# Replacements in a minibinder against a pyridoxamine 5'-phosphate oxidase family protein

The target is a pyridoxamine 5'-phosphate oxidase family protein.

Target sequence: MDTILKSAINILEQNTLLTLTTVDKNQPCSCTAYYVFDEELNLYIWTDPQTLHCKNIERNPKVSVSIFNSGQEWGSFLQGLQTLGKAIVVSEKELTKAGNLYLQRYPQSSNFVKTPKDFHSEKFQSRIYKIELEKIKVLDEKIFGKEEFRELTIKRS

Starting binder: DDDDDDEVSPLEIAIELIRYKIENHGLTERGLADLRHAADKLDEAELEELEESVVEFAAEYDEEHGEDYKEIIEEFFEER

Structure prediction before any mutation:
């Protein structure tokens, strides 16, 4: 248990981009975004509500997320996450937390955003979306062996 | 096989995240903020478990690396 969870946290710490998959009925849609994460393994992305993926989320909050280093050399020991969860735009309280996480992880963002609430200012089309992960499939071949996956289910209250 | 789901609780996640951050970055202001956020969501029994786990790890880390993180973490929990 703790080895699988430690591997998942390491993969989250070592990467900056995620691929988010949303659905419109039976049509999947993918997008790529920078993310931050919190102490409950929620992910946060800053993305435009008028995009296809945000419109899909509004109709169906079920999403999947893939996180991996696309620069992994062919034949090396692969690392990556394949996850299931639900997405929703953050509340006012969540905005402060998520914005602080963004400013800490991406200090260059301070050139555009001075406080966490500025992520939702009129200046920007984008809003922060929270992705509550429910299941995480972990690929970490150095730890678990070639082509072996391990799985976590996150208990949400 | 996969008949039994591996469930993780918010407490387990918080413990492992804090351990990871200490091990890889040391005890930073951000790490203490993470500990505070995790502690704010726990009941008394869970809070005791969090404290025991993190203090024990910090003590092990301190002995190996010559730090005083245990004392800082104990002070954090006393102030709650």
């Amino acid at each position: 248990m703790d080895t699988i969870l430690k591997s998942a946290i390491n993969i989250l710490e070592q990467n900056t981009l995620l691929t988010l998959t949303t659905v419109d009925k039976n049509q999947p849609c993918s997008c790529t975004a920078y993310y931050v994460f919190d102490e409950e393994l929620n992910l946060y992305i800053w993305t435009d509500p008028q995009t296809l993926h945000c419109k899909n989320i509004e109709r169906n909050p079920k999403v999947s997320v893939s996180i991996f280093n696309s620069g992994q050399e062919w034949g090396s020991f692969l690392q990556g996450l394949q996850t299931l969860g639900k997405a929703i735009v953050v509340s006012e309280k969540e905005l402060t937390k998520a914005g602080n996480l963004y400013l800490q992880r991406y200090p260059q963002s301070s050139n555009f955003v001075k406080t966490p609430k500025d992520f939702h200012s009129e200046k920007f089309q984008s809003r922060i979306y929270k992705i509550e992960l429910e299941k995480i499939k972990v690929l970490d071949e150095k730890i678990f062996g070639k082509e072996e996956f391990r799985e976590l289910t996150i208990k949400r209250s | 096989d996969d008949d039994d789901d591996d469930e993780v609780s918010p407490l387990e996640i918080a413990i492992e995240l804090i351990r990871y951050k200490i091990e890889n970055h040391g005890l930073t202001e951000r790490g203490l903020a993470d500990l505070r956020h995790a502690a704010d969501k726990l009941d008394e029994a869970e809070l005791e478990e969090l404290e025991e786990s993190v203090v024990e790890f910090a003590a092990e880390y301190d002995e190996e690396h010559g730090e005083d993180y245990k004392e800082i973490i104990e002070e954090f929990f006393e102030e709650r």

All structures and binding effects here come from computation, and none has been measured.

## Step 1: H37L

Binder H37, in the second helix, rests against target E39. With leucine there, predicted binding is unchanged. L37 only grazes E39, which suggests the histidine contact adds little. The starting sequence remains the working design.

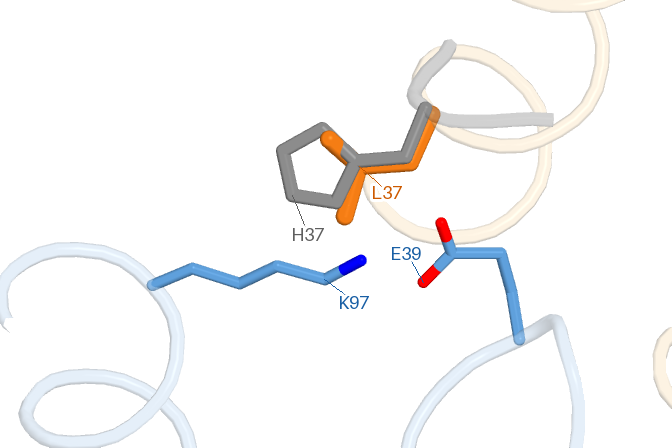
H37L near target E39 and K97, with the old side chain gray, the new one orange and target residues blue. The close-ups each come from a single predicted structure, whose polar contacts are dashed; the text counts only contacts that most of the models share.

## Step 2: D5G/I13F/E16Y/K21P

Binder D5 has no steady partner. In the first helix, I13 sits against target L5, E40, L41 and I154, E16 against D2 and L5, and K21 just reaches E13. The result is a large predicted loss, and the set is dropped.

The variant cannot be placed reliably on the target. Proline may break the helix, or phenylalanine may crowd the site that I13 fills, but these effects cannot be separated.

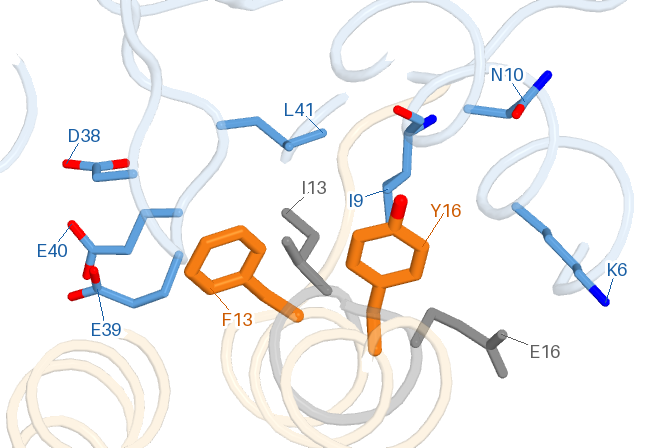
I13F and E16Y laid onto the earlier design's pose, near target K6, I9, N10 and D38 to L41.

## Step 3: E16D

Binder E16 touches target L5 and D2, whose negative charge it shares. Shortening it to aspartate reduces predicted binding, so glutamate stays. No dependable bound arrangement emerges, leaving no contacts to explain the loss. Aspartate's lower preference for helices is one possibility.

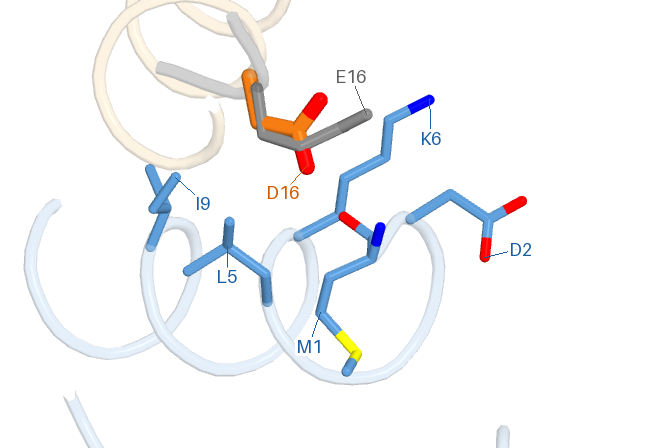
E16D beside target M1, D2, L5, K6 and I9.

## Step 4: E16L/Y20L/D34N/K41R

Along with E16, this changes binder Y20, which lies on target I9, N10 and E13 and hydrogen-bonds to N10. In the binder's second helix, D34 is near the similarly charged target E39, while K41 forms a salt bridge with E40 and lies close to K97.

The variant is predicted to bind far more weakly and is discarded. Its position on the target is uncertain. Losing the tyrosine's ring and hydroxyl could matter, though any of the replacements may contribute.

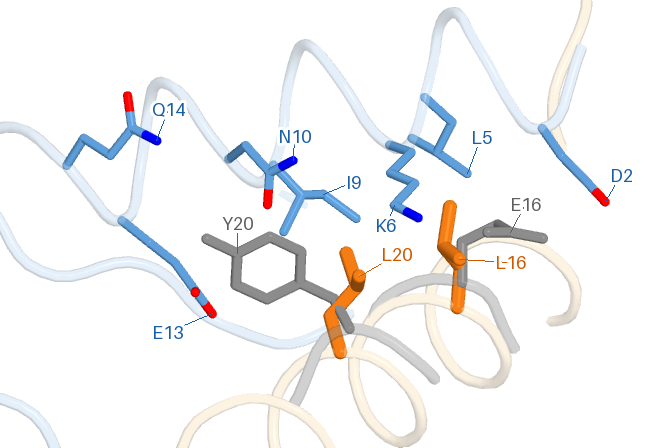
Y20L and E16L along target D2, L5, K6, I9, N10, E13 and Q14.

## Step 5: D6E

D6, in the binder's N-terminal loop, makes a backbone-to-backbone hydrogen bond with the target's strand residue T153. Glutamate makes no appreciable difference to predicted binding and is not kept. The bond persists, as expected for one that does not use the side chain.

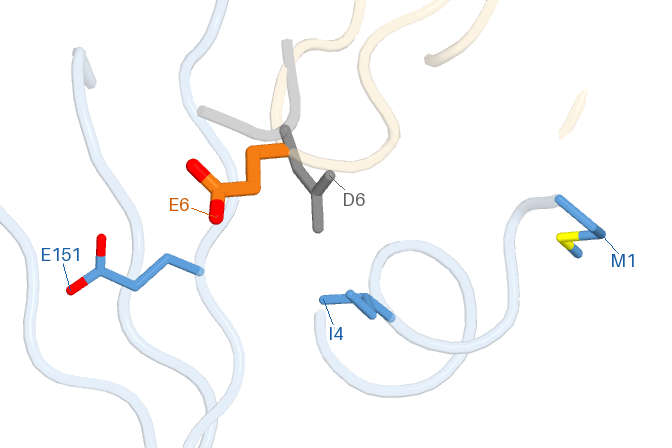
D6E near target M1, I4 and E151.

## Step 6: E7Q

The next binder residue, E7, leans on target T153 and K155. Predicted binding holds level with glutamine, and the working design keeps E7. Q7 touches T153 but no longer K155, so an acid beside that lysine appears dispensable.

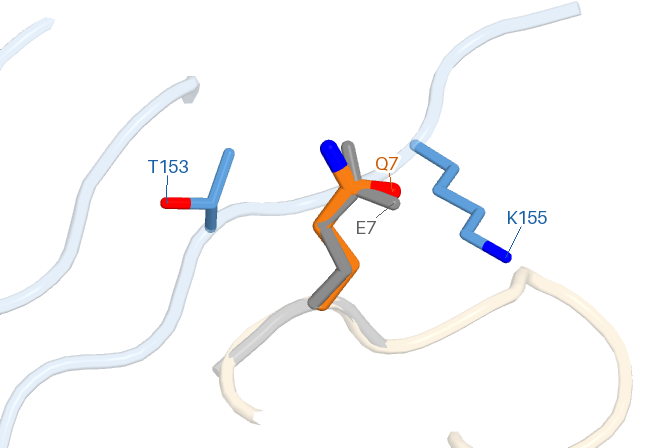
E7Q with target T153 and K155.

## Step 7: H37N

Asparagine now replaces binder H37, the residue against target E39. This brings a predicted gain, and H37N enters the working design.

N37 still touches E39, and binder H25 picks up a hydrogen bond to target E13. A compact polar side chain may suit this charged surface and let the helices settle differently, though the link to H25 is an inference.

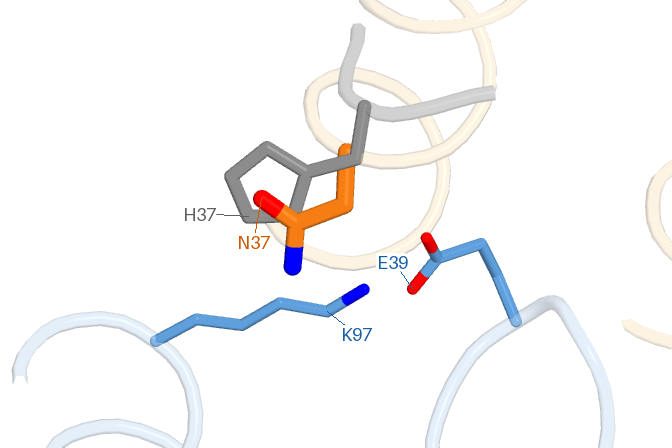
H37N near target E39 and K97.

## Step 8: D6G

Binder D6, bonded through its backbone to target T153, loses its side chain altogether. Predicted binding stays about the same, and the replacement is set aside. The bond survives, while binder P10 meets target E40 and binder N37 meets K97. Again, the backbone seems to be what counts at position 6.

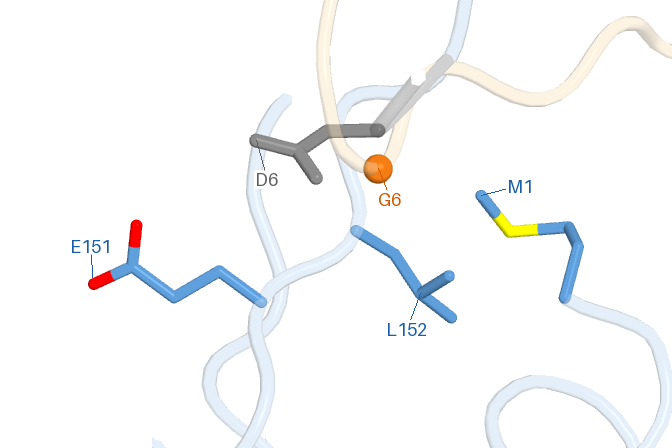
D6G near target M1, E151 and L152.

## Step 9: R30W

R30, in the binder's second helix, lies against target Q104. Tryptophan gives neither a predicted gain nor a loss and is not adopted.

W30 keeps that contact, and binder N37 reaches target K97. However, binder K21 loses a salt bridge to target E13, and K41 loses both its bridge to E39 and its packing against E40. These shifts may cancel any benefit from the ring.

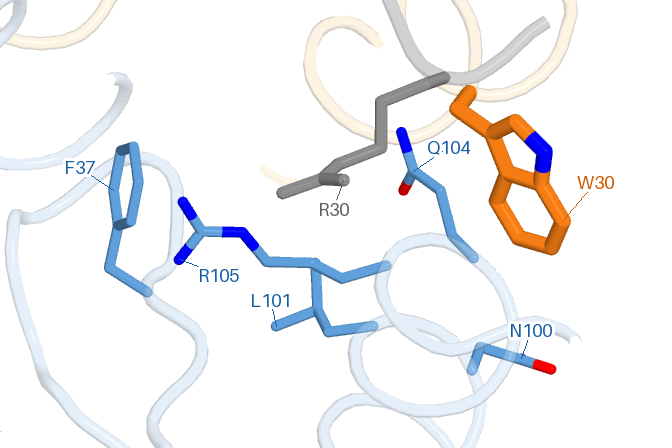
R30W among target F37, N100, L101, Q104 and R105.

## Step 10: R30Q

The same binder arginine, against target Q104, becomes glutamine. Predicted binding is improved, and the working design now carries R30Q/H37N.

Q30 stays on Q104. Binder P10 gains contact with target E40, and A14 settles against E39 with a backbone-to-backbone hydrogen bond. In exchange, the binder's L17 leaves target I9, its N37 leaves E39, and its K21 no longer pairs with E13. Since tryptophan also removed the charge without helping, glutamine's smaller size or polarity may be what lets the binder reseat.

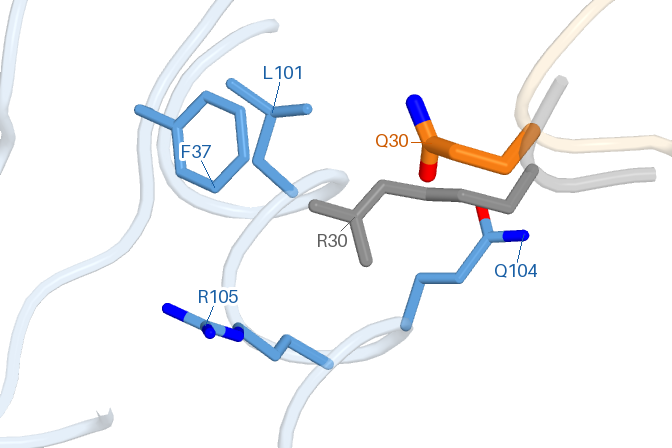
R30Q among target F37, L101, Q104 and R105.

## Step 11: S9F

Binder S9, just before the first helix, hardly reaches target K155. Phenylalanine leaves predicted binding where it was, so serine stays. The ring lies against K155 and binder N37 regains E39, but binder E7 slips off T153. Covering a flexible lysine may simply be worth little.

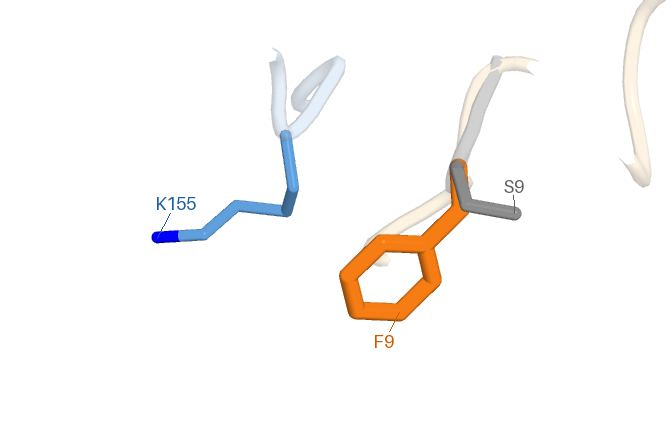
S9F beside target K155.

## Step 12: E16D

This replacement returns in the updated working design, where binder E16 touches target L5 and I9 and remains near D2. This time predicted binding is unchanged, and E16 is retained.

D16 contacts target M1 and L5 and hydrogen-bonds to the backbone of D2, while binder L17 returns to I9. The contrast with step 3 suggests that R30Q/H37N makes the interface more tolerant: a replacement's effect depends on its background.

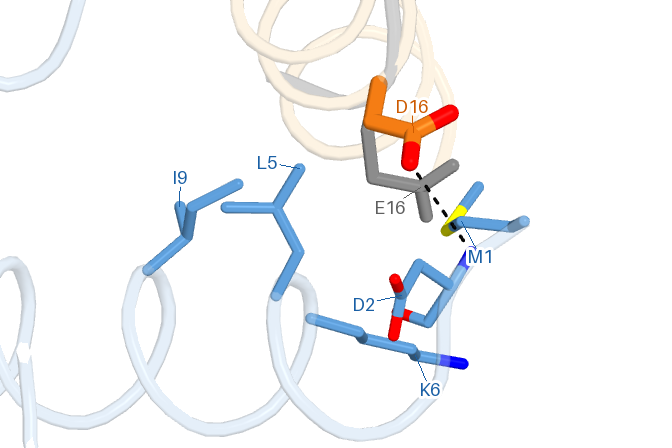
E16D with target M1, D2, L5, K6 and I9.

## Step 13: E12K/Y20F/H25T/E29R

Binder E12 skims target L5, and E29 has no regular partner. Y20 covers target K6, I9, N10 and E13 and hydrogen-bonds to N10, while H25 hydrogen-bonds to E13. Together the replacements give a predicted loss and are dropped.

Binder K12 and K21 form salt bridges with target D2 and E13 respectively, and R29 brushes Q104. But F20 and T25 lack the old hydrogen bonds, and binder P10 and A14 leave target E40 and E39. These losses probably outweigh the new charge pairs, though no single replacement can be blamed.

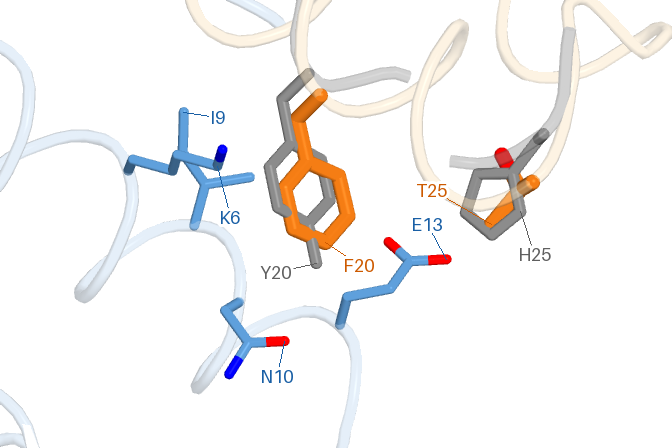
Y20F and H25T near target K6, I9, N10 and E13.

## Step 14: N37F

Binder N37 currently rests on target K97. The phenylalanine variant is predicted to bind more weakly, so asparagine stays.

The ring touches both E39 and K97, and binder L17 regains I9, but A14 no longer nestles against E39. Together with leucine's lack of benefit, this suggests that these charged neighbors prefer a small polar partner to a hydrophobic one.

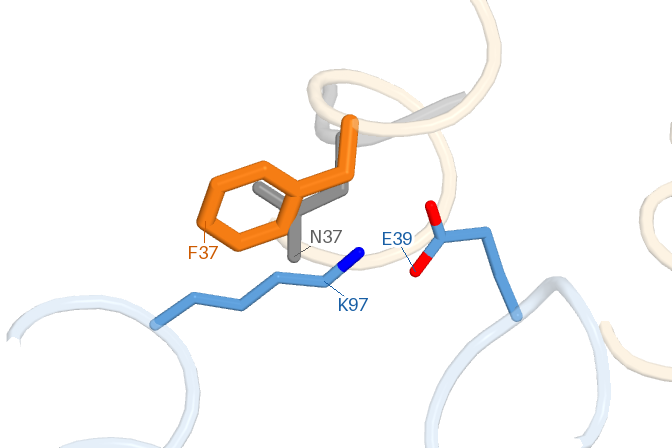
N37F near target E39 and K97.

## Step 15: V8I/E12D/Y20D/E23Q

Binder V8 sits against target M1 and I154 and makes backbone hydrogen bonds with T153 and K155. E12 skims target L5, Y20 spans the target helix from K6 to E13, and E23 forms a salt bridge with K6. Predicted binding is sharply reduced, and none of these is carried forward.

I8 keeps valine's contacts and adds target L152, and D12 still only skims L5. D20 retains just I9 and puts a negative charge near E13. Q23 loses the salt bridge, and binder P10 and A14 leave E40 and E39. Y20D is the chemically likeliest cause, but it is not tested alone.

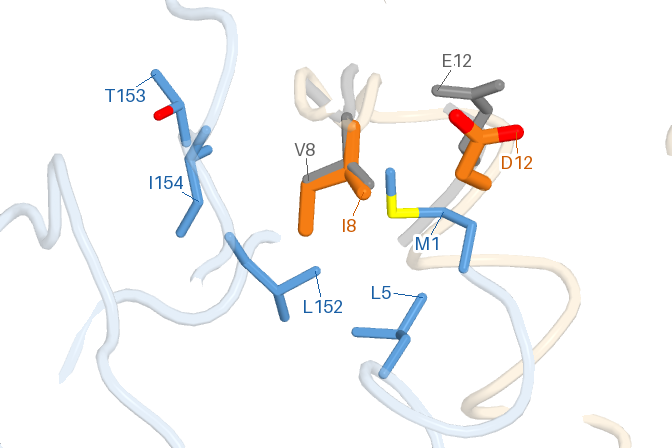
V8I and E12D near target M1, L5, L152, T153 and I154.

## Step 16: H25L

H25, in the binder's first helix, hydrogen-bonds to target E13. Leucine produces a predicted loss, and histidine is kept.

L25 cannot make that bond and scarcely reaches E13. Binder A14 also loses E39 and Y20 loses K6, although L17 and N37 regain I9 and E39. This single replacement supports a role for the histidine's bond, possibly in holding the helix in position.

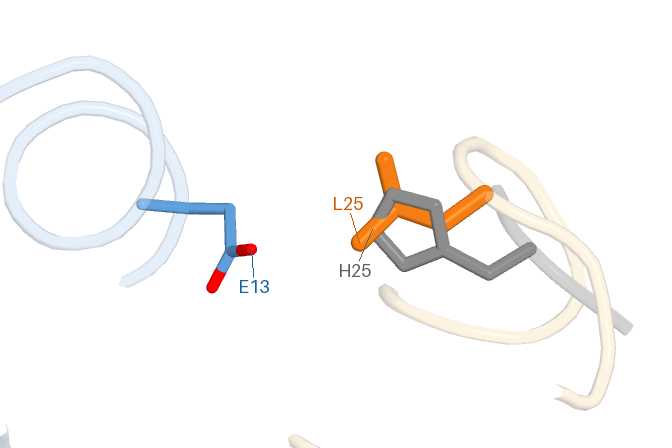
H25L beside target E13.

## Step 17: K41A

Binder K41 forms salt bridges with target E39 and E40, with the positive K97 nearby. Trimming it to alanine reduces predicted binding, so lysine remains.

A41 is almost out of reach of both glutamates, and binder A14 loses its hold on E39. Binder K21 pairs with target E13 and L17 touches I9, without making up the difference. Attraction to the acidic loop apparently outweighs repulsion from K97.

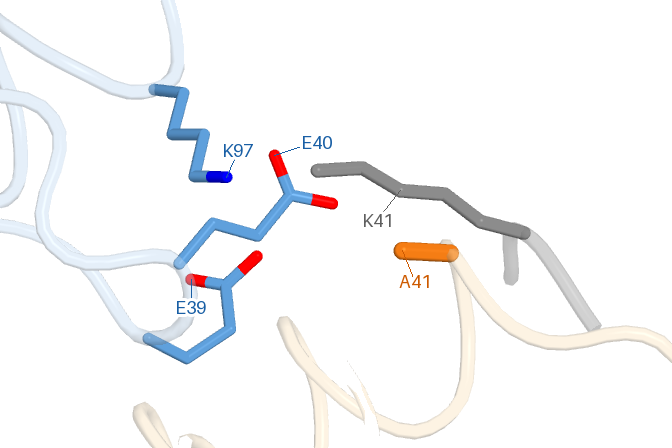
K41A with target E39, E40 and K97.

## Step 18: D1S/D4E/D6G/E7V

All of these lie in the binder's N-terminal loop. D1 and D4 make no lasting contact, D6 has its backbone bond to target T153, and E7 touches T153. The variant is predicted to bind more tightly and becomes the working design.

S1 stays free, E4 brushes target M1, G6 keeps the backbone bond, and V7 lies against K155. Binder Y20 and E23 lose their contacts with target K6. Valine favors extended backbones and may steady the pairing with the target's strand, and a less acidic tail may also help. D6G alone was neutral earlier, and the gain cannot be assigned to any one replacement.

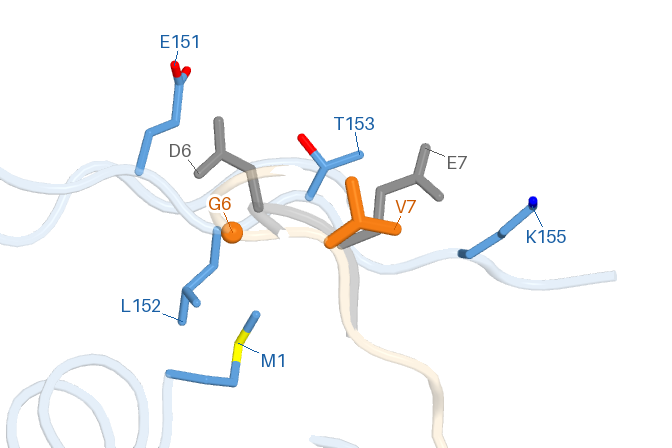
D6G and E7V near target M1, E151, L152, T153 and K155.

## Step 19: E12D

Binder E12 makes only glancing contact with target L5. Aspartate has no clear effect on predicted binding and is not kept. D12 is equally peripheral, which probably explains the tolerance, and binder E23 regains its salt bridge with target K6 without evident benefit.

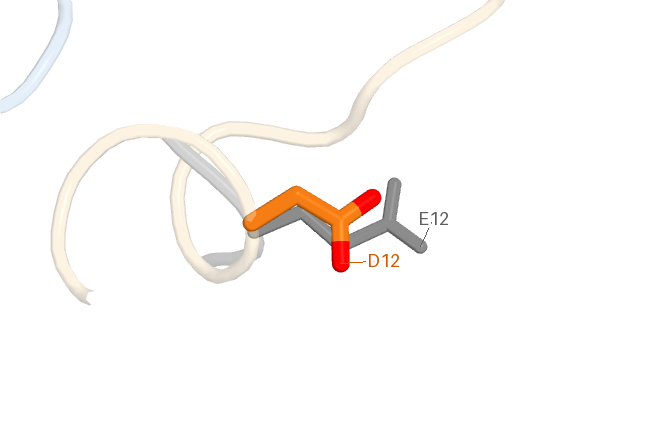
E12D, with no target residue close enough to be drawn.

## The final design and the target's preferences

The best design overall comes from step 18 and carries D1S/D4E/D6G/E7V/R30Q/H37N. It is predicted to bind far more tightly than the start, with a confidently modelled interface.

Final binder: SDDEDGVVSPLEIAIELIRYKIENHGLTEQGLADLRNAADKLDEAELEELEESVVEFAAEYDEEHGEDYKEIIEEFFEER

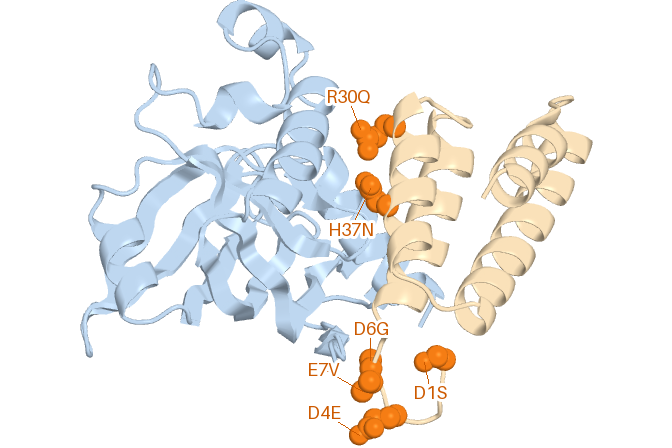
The final complex, with the target pale blue, the binder pale orange and side chains that differ from the start as orange spheres.

The predictions favor an extended binder segment at positions 6 to 8 that pairs its backbone with target T153 and K155. Position 6 accepts aspartate, glutamate or glycine, and valine at 7 belongs to a favorable combination. Binder V8 and I13 supply branched hydrophobic side chains for the patch around target M1, L5, L41 and I154, and L17 covers target F37 and E39. These roles rest on modelled contacts, as none of those residues is replaced alone.

Along the target's first helix, the predictions favor a hydrogen-bonding histidine at binder position 25 for E13. Tyrosine at 20, covering I9 and bonding to N10, also looks worth keeping: every variant without it loses predicted binding, though each has other changes. The target's E39/E40 loop favors a positive side chain at binder position 41 and close contact with P10 and A14. Modest, neutral polar side chains do best at binder positions 30 and 37, facing target Q104 and K97.

The predictions argue against a bulky ring at binder position 37, leucine at 25 and removal of the lysine side chain at 41. More tentatively, they discourage an acid at 20 and proline within the first helix. Extra aromatic bulk at 9 or 30 brings no predicted benefit.